# Mutating a minibinder against a DinB-like protein

A tryptophan on a helix near the N terminus is the landmark of this site on the DinB-like domain-containing protein from Bacillus manliponensis. The site also includes a histidine cluster and a nonpolar pocket, and the binder is a three-helix protein of 64 residues. Every structure and change in binding described here comes from computation, not measurement.

Target sequence: MLKEKEEIVTHHLEAINWVYALRTLTEEQWRQPLQKEKWSTSEIIGHLICWDQFVLRKRIPYFFTNESMPSSPDAKIVNDEAAAKTRQSEQIATITEFVETRRQLLDALYEIDRDLWLQDILVGTKRLTLYEYFLGLAKHDRHHFEQIVSKITNGGFIGK

Starting binder: LKPLTPAHEAYLAALRARLAAMPPEETEERQTLRNFIREVQRTAQRASDDALDDSDERFIRRFF

A model of the two together, with the target as the first chain:
Amino acid sequence: MLKEKEEIVTHHLEAINWVYALRTLTEEQWRQPLQKEKWSTSEIIGHLICWDQFVLRKRIPYFFTNESMPSSPDAKIVNDEAAAKTRQSEQIATITEFVETRRQLLDALYEIDRDLWLQDILVGTKRLTLYEYFLGLAKHDRHHFEQIVSKITNGGFIGK
Amino acid sequence: LKPLTPAHEAYLAALRARLAAMPPEETEERQTLRNFIREVQRTAQRASDDALDDSDERFIRRFF
Repeated sequence: MLKEKEEIVTHHLEAINWVYALRTLTEEQWRQPLQKEKWSTSEIIGHLICWDQFVLRKRIPYFFTNESMPSSPDAKIVNDEAAAKTRQSEQIATITEFVETRRQLLDALYEIDRDLWLQDILVGTKRLTLYEYFLGLAKHDRHHFEQIVSKITNGGFIGK
Repeated sequence: LKPLTPAHEAYLAALRARLAAMPPEETEERQTLRNFIREVQRTAQRASDDALDDSDERFIRRFF
């Protein structure tokens, strides 16, 4: 297996397990803002769901076609709507939706031919390899996972 | 992988103590806690090398 593809696939398998383990949080830990006026763990996971759905629907199907790739949506609008939806959802429902959505993403990645992973794609005006694109998404995941772990290890509360 | 900080070590030690206090036969809750401990350790050992102060919107514009 191509090393670059294996690295990305491994990341997503780890992310699924990592987020699934958050079902052991109390509802207070799940809903408490990580810092004053910042997202809670719930809102962080909820926005990851929406961006996974965007990648599944509006990025992956276009990478190797002659069709124009859709424009990126306004990130603030998407994030605010995802956070609002997640505040109205049960903890286990949000975690289940993340796991299911990320498995769909993982399945789509398995179907991408190993020879395509080092090929260039165009995302808007940016040229990068498919591998580099998914490295960026993995960095986004790890950034958020670090935020969550930092708060849990500090007793889970910094001001509202 | 980075060495764990004292705070991460203390948190992991507390989680392991909780696991050891659970009934000795493996239950679904015990397995879930083991998985969580493993993932906390892995995430903590990776986290600070890539910690950026960028807002989420900046990450989204850059990578999505």

Each variant is made from, and compared with, the best design so far, called the baseline. Mutations always refer to the binder.

1. Binder E39, in helix 2, rests against target W18. The terminal F64 nestles among target W51, V55, L137 and H140, its backbone hydrogen-bonded to R59 and Y133. Briefly, what do E39R and F64I do to binding? Prediction: They impair it. No reliable bound structure emerges. Isoleucine may fill the pocket less well than a ring, but the charge reversal could also be responsible.

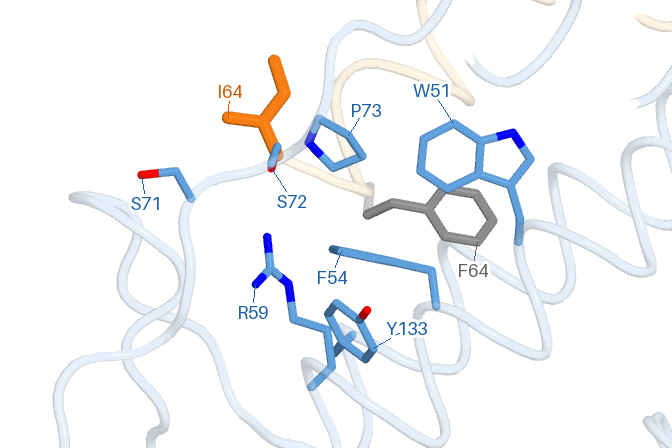
F64I laid onto the baseline pose near target W51, F54 and Y133, with the old side chain gray, the new one orange and target residues blue. In every panel, a dashed line is a polar contact in that particular model; some don't hold up in repeat predictions, and the text doesn't count them.

2. Binder Y11, in helix 1, contacts target I152 and T153, while F59, in helix 3, meets target H140 and H143. If you try Y11L with F59N, what do you anticipate for binding? Prediction: A decline. The binder cannot be placed with confidence. Both mutations remove aromatic surface, and either loss might matter.

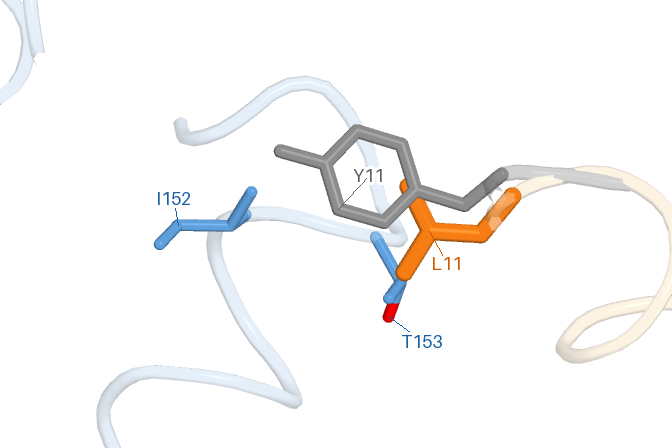
Y11L laid onto the baseline pose beside target I152 and T153.

3. Binder D56, in helix 3, touches target W39 and hydrogen-bonds to H47, N79, H140 and H144. Binder F59 leans on the same histidine cluster. What would you expect D56S and F59A to do to binding strength? Prediction: Probably weaken it. The new geometry is uncertain, but these smaller side chains plausibly leave the cluster poorly covered.

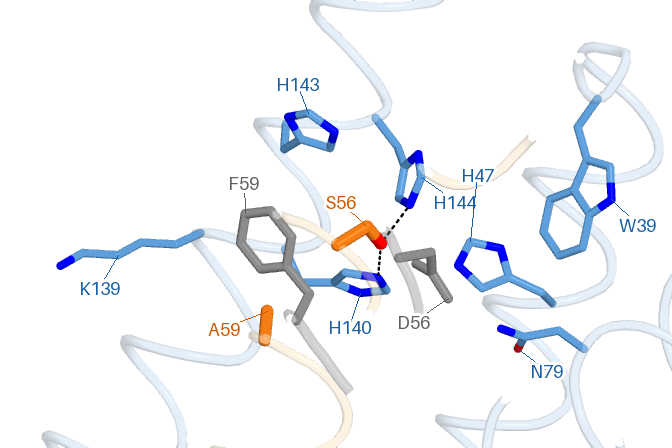
D56S and F59A with target H47, N79, H140, H143 and H144.

4. Binder F63, in helix 3, lies over target G136. Is F63Y affinity-enhancing, affinity-reducing or affinity-neutral? Prediction: Affinity-neutral, so the baseline stays. Tyrosine still covers G136 and reaches target K139, while binder T43 loses touch with target F145. Either flat ring seems to suit the surface that glycine leaves open.

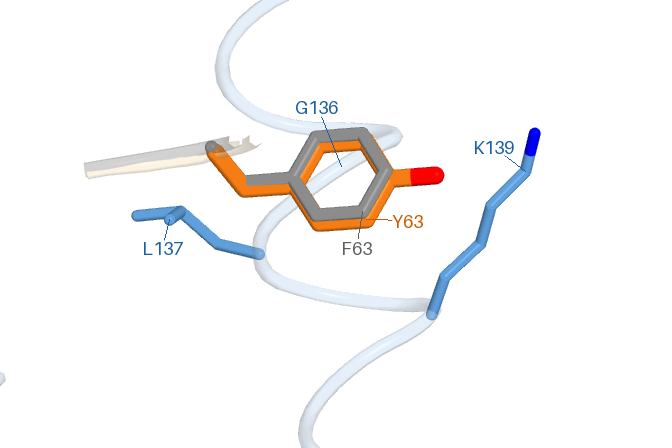
F63Y beside target G136, L137 and K139.

5. Binder loop residue D54 grazes target H143, and binder R61, in helix 3, has no lasting target partner. In the model, do D54A and R61K tighten or loosen the complex? Prediction: Neither. A54 brushes target H143 and Q147, K61 brushes target K126, and binder A51 settles against target E146. These peripheral contacts apparently add little, and the mutations are not kept.

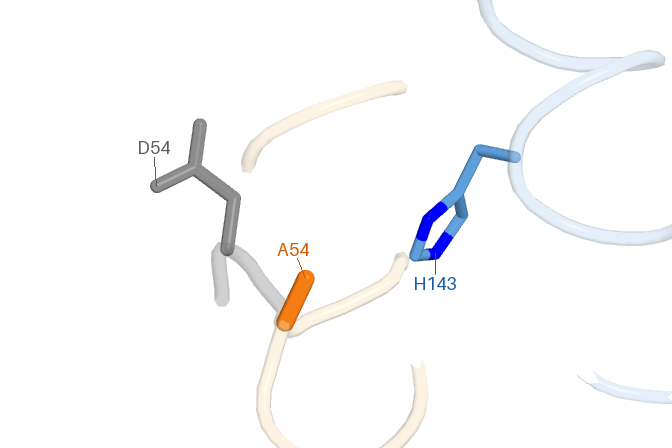
D54A near target H143.

6. Binder loop residue A51 only skims target E146, whereas F64 occupies the pocket at target W51. Do A51S and F64N leave the binder gripping the target better or worse than the baseline does? Prediction: Worse. There is no dependable pose to inspect. A polar amide among nonpolar side chains is a likely cost, though A51S may contribute.

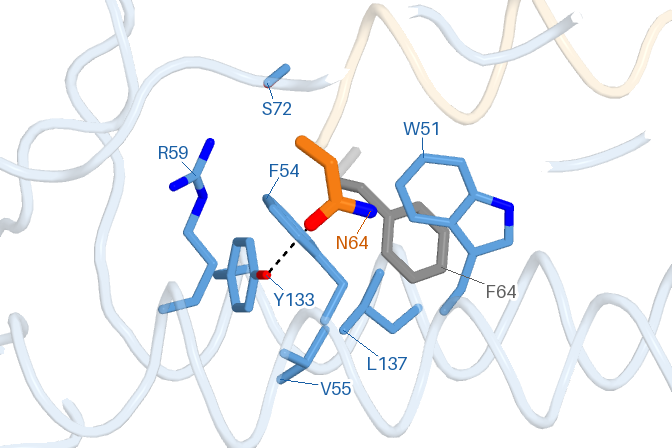
F64N among target W51, V55, Y133 and L137.

7. Binder R62, in helix 3, hydrogen-bonds through its backbone to target K126. In short, what does R62W do to binding? Prediction: It impairs it. The binder's placement becomes uncertain. A backbone bond does not require arginine, so the contacts do not explain this result; added bulk or lost charge might.

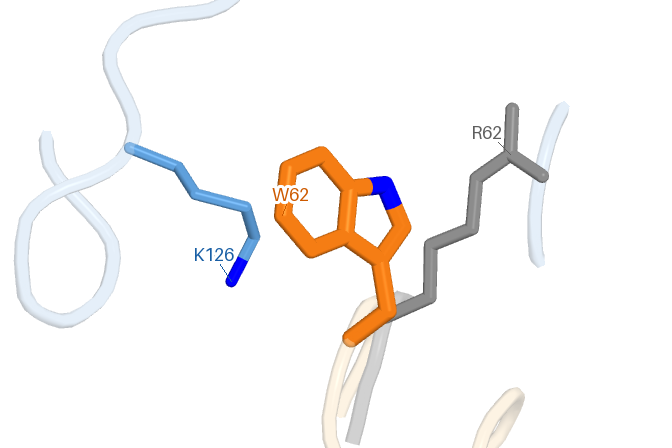
R62W beside target K126.

8. Binder loop residue S48 lightly touches target E146, and binder R61 makes no steady contact. What outcome for binding would you anticipate from S48H with R61W? Prediction: A decline. No trustworthy arrangement is found. The added rings may disturb the loop or helix 3, but the sparse original contacts offer no clear cause.

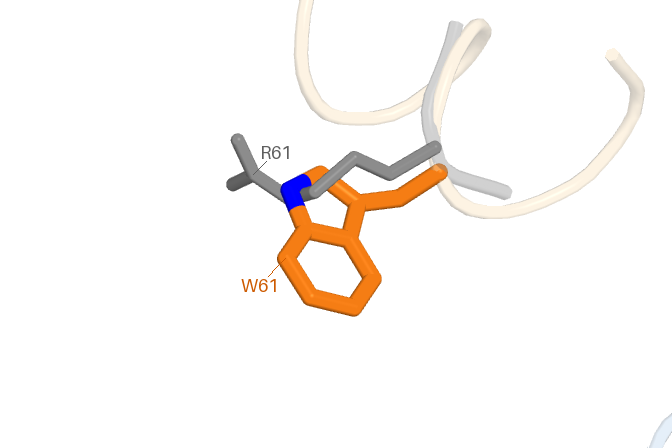
R61W, with no target residue close enough to draw.

9. Binder D56 hydrogen-bonds to the target's histidine cluster, and F64 fills the adjoining pocket. What, if anything, should D56K with F64Y do to binding strength? Prediction: Probably nothing, so neither is kept. K56 retains only its contact with target W39, while Y64 preserves the pocket contacts and adds a hydrogen bond to target H140. Binder F36 gains contact with target W18, binder E57 bonds to target N79, and binder T43 leaves target F145. The gains may offset the lost aspartate bonds, or those bonds may matter less than they appear to.

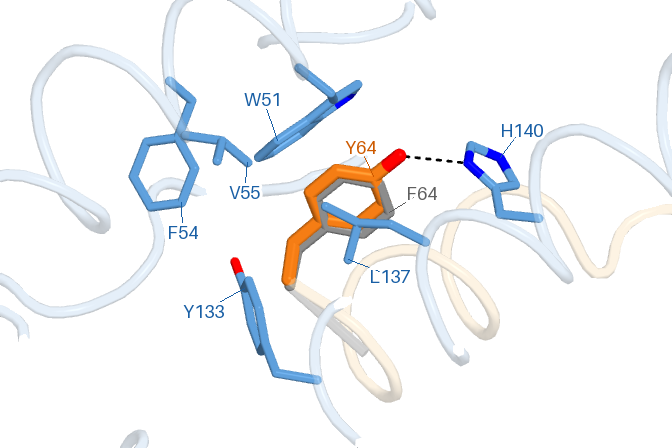
F64Y among target W51, V55, L137 and H140.

10. Binder T32, in helix 2, hydrogen-bonds to target R23 and touches T24, while binder F63 covers target G136. How would you categorise the effect of T32D with F63L on affinity? Prediction: Affinity-reducing. The complex is too uncertain to read. A charge at position 32 or the missing ring at 63 could each be unfavorable.

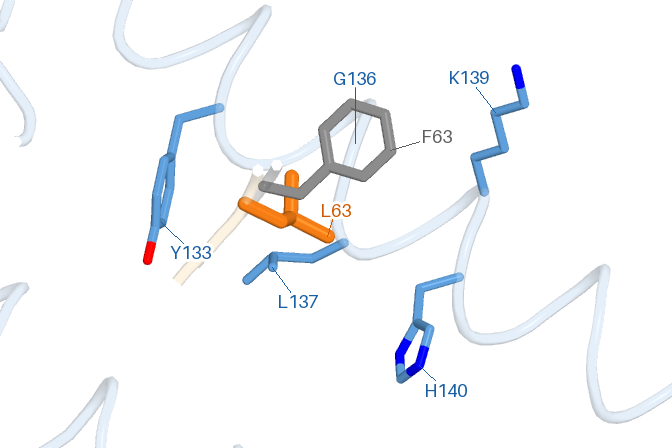
F63L near target Y133, G136 and K139.

11. Binder D50 sits in a loop without a regular target partner. Does D50M tighten or loosen the modelled complex? Prediction: Neither, and the baseline stands. Methionine finds no partner either, which probably explains the tolerance. Elsewhere, binder H8 bonds to target T153 and binder F36 meets target W18, while binder T43 loses target F145.

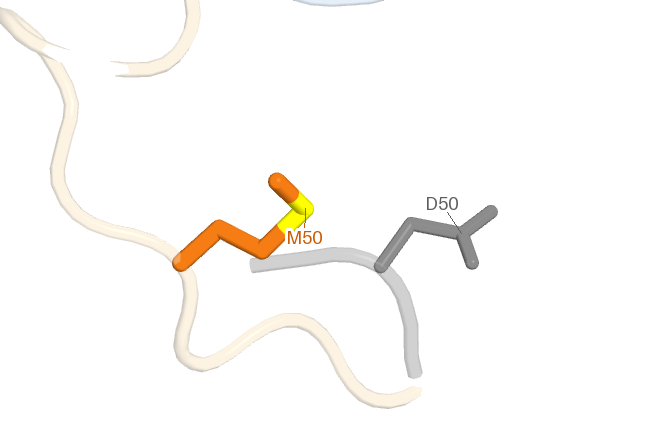
D50M, with the old binder laid onto the new pose and no target residue near enough to draw.

12. Binder Y11 rests on target I152 and T153. With Y11H, does the binder hold the target more or less firmly than the baseline does? Prediction: Neither; binding looks about equal, and Y11 stays. The binder shifts, with H11 against target T153 and I158, and binder T43 and D56 lose some packing. The smaller ring seems an adequate substitute.

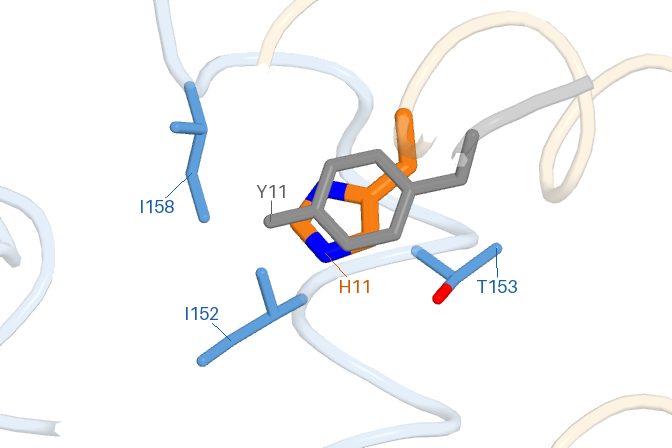
Y11H beside target I152, T153 and I158.

13. Binder T32 sits against target R23 and T24, hydrogen-bonding to the arginine. Briefly, what does T32V do to binding? Prediction: It improves it greatly, and this variant becomes the baseline. Valine gives up the hydrogen bond and presses against target Y20 and R23. It has threonine's branched shape with a methyl replacing the hydroxyl, which probably better suits the tyrosine ring and the arginine's hydrocarbon stem.

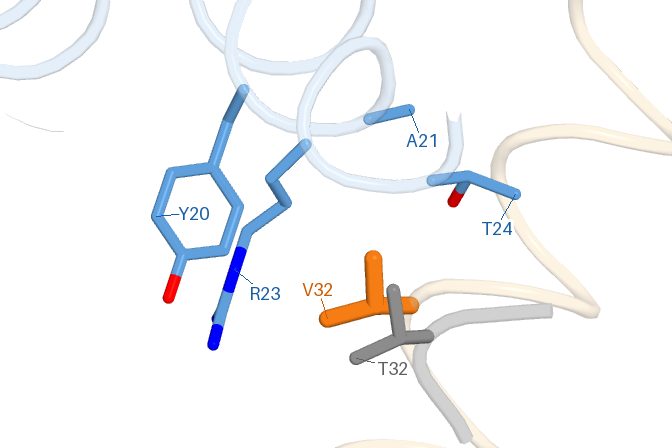
T32V among target Y20, A21, R23 and T24.

14. Binder A7, in helix 1, grazes target T153 and N154, and binder E39 lies against target W18. If you add A7D and E39V, what do you anticipate for binding? Prediction: An improvement, and both join T32V in the baseline. D7 remains peripheral, now also brushing target G155, and V39 stays on W18. Binder N35 gains a hydrogen bond to target N17, while binder R46 loses a salt bridge to target E14. Valine plausibly suits the indole ring better than a charged side chain does, but this pair cannot assign the credit.

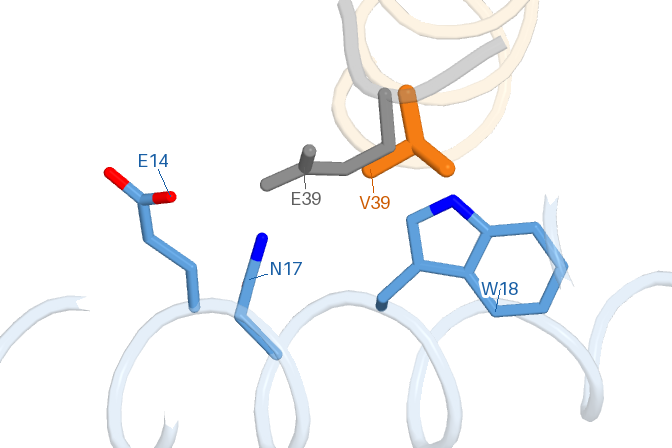
E39V near target E14, N17 and W18.

15. Binder Q41, in helix 2, has no persistent target contact. What would you expect Q41R to do to binding strength? Prediction: Probably nothing, so Q41 remains. Arginine also stays off the interface, the likely reason, although binder F63 picks up a contact with target K126.

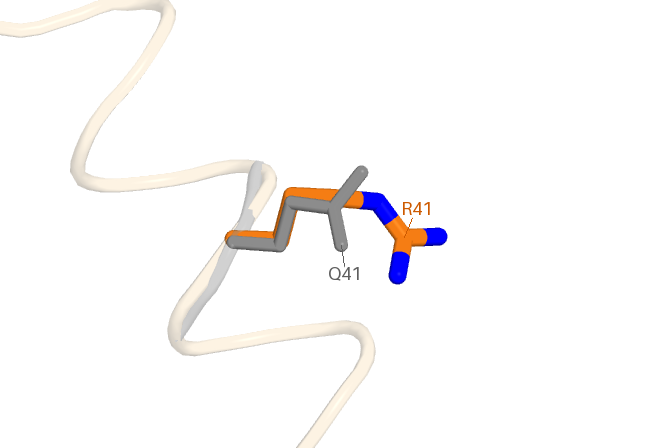
Q41R, with no target residue within drawing distance.

16. Binder R18, in helix 1, only just reaches target T24. Is R18A affinity-enhancing, affinity-reducing or affinity-neutral? Prediction: Affinity-reducing. Alanine makes no steady contact. So faint a lost contact hardly explains the result; arginine might instead support the binder's fold or charge balance.

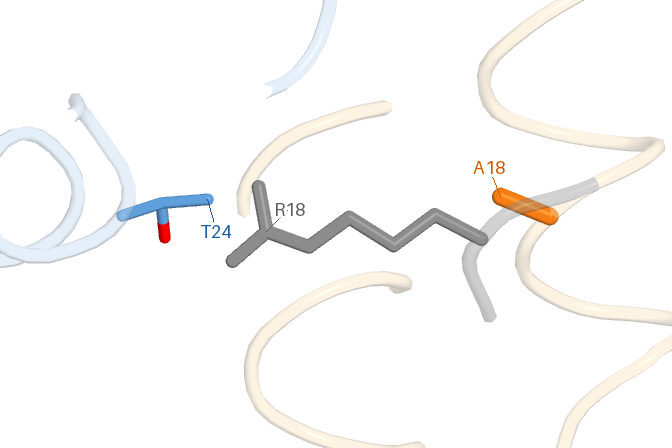
R18A near target T24.

17. Binder V39 leans on target W18. In the model, does V39T tighten or loosen the complex? Prediction: It loosens it greatly. Threonine still touches W18, but binder N35 loses its bond to target N17. A new salt bridge from binder E29 to target R23 and renewed contact between binder V32 and target Y20 do not compensate. Since the shape hardly changes, the likely cost is a polar hydroxyl against the tryptophan.

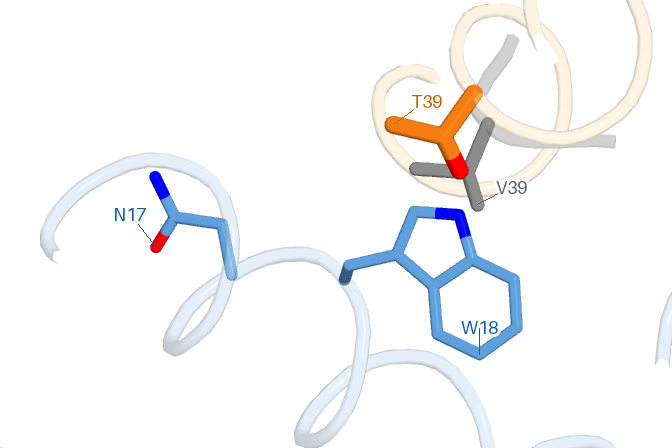
V39T beside target N17 and W18.

The best design overall is variant 14, which carries A7D, T32V and E39V and is predicted to bind far better than the start.

Final binder: LKPLTPDHEAYLAALRARLAAMPPEETEERQVLRNFIRVVQRTAQRASDDALDDSDERFIRRFF

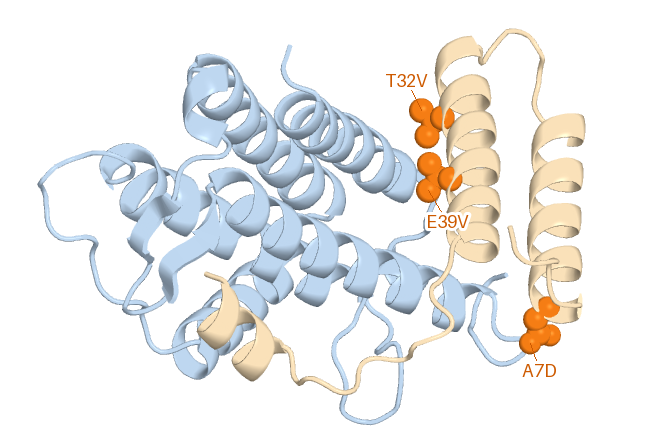
The whole final complex, with the target pale blue, the binder pale orange and the side chains from A7D, T32V and E39V as orange spheres.

What does this target want from a binder? The predictions favor compact nonpolar side chains on helix 2: valine at 32, near target Y20 and R23, and valine at 39, against target W18. At both positions, a single mutation shows valine far ahead of threonine in predicted binding. Around them in the final model, binder F36 covers target A21 and T24, binder N35 and T43 hydrogen-bond to target N17 and W18 respectively, and binder R42 forms a salt bridge with target E14.

The predictions also favor keeping rings at binder positions 11, 59, 63 and 64, although every ring removal comes with a second mutation. Binder D56 bonds to the target's histidine cluster, yet lysine is tolerated there alongside F64Y. The changes tried at binder positions 41, 50 and 54 bring no computed gain. The predictions argue against R18A, R62W, the pair S48H and R61W, and above all threonine's hydroxyl at position 32 or 39.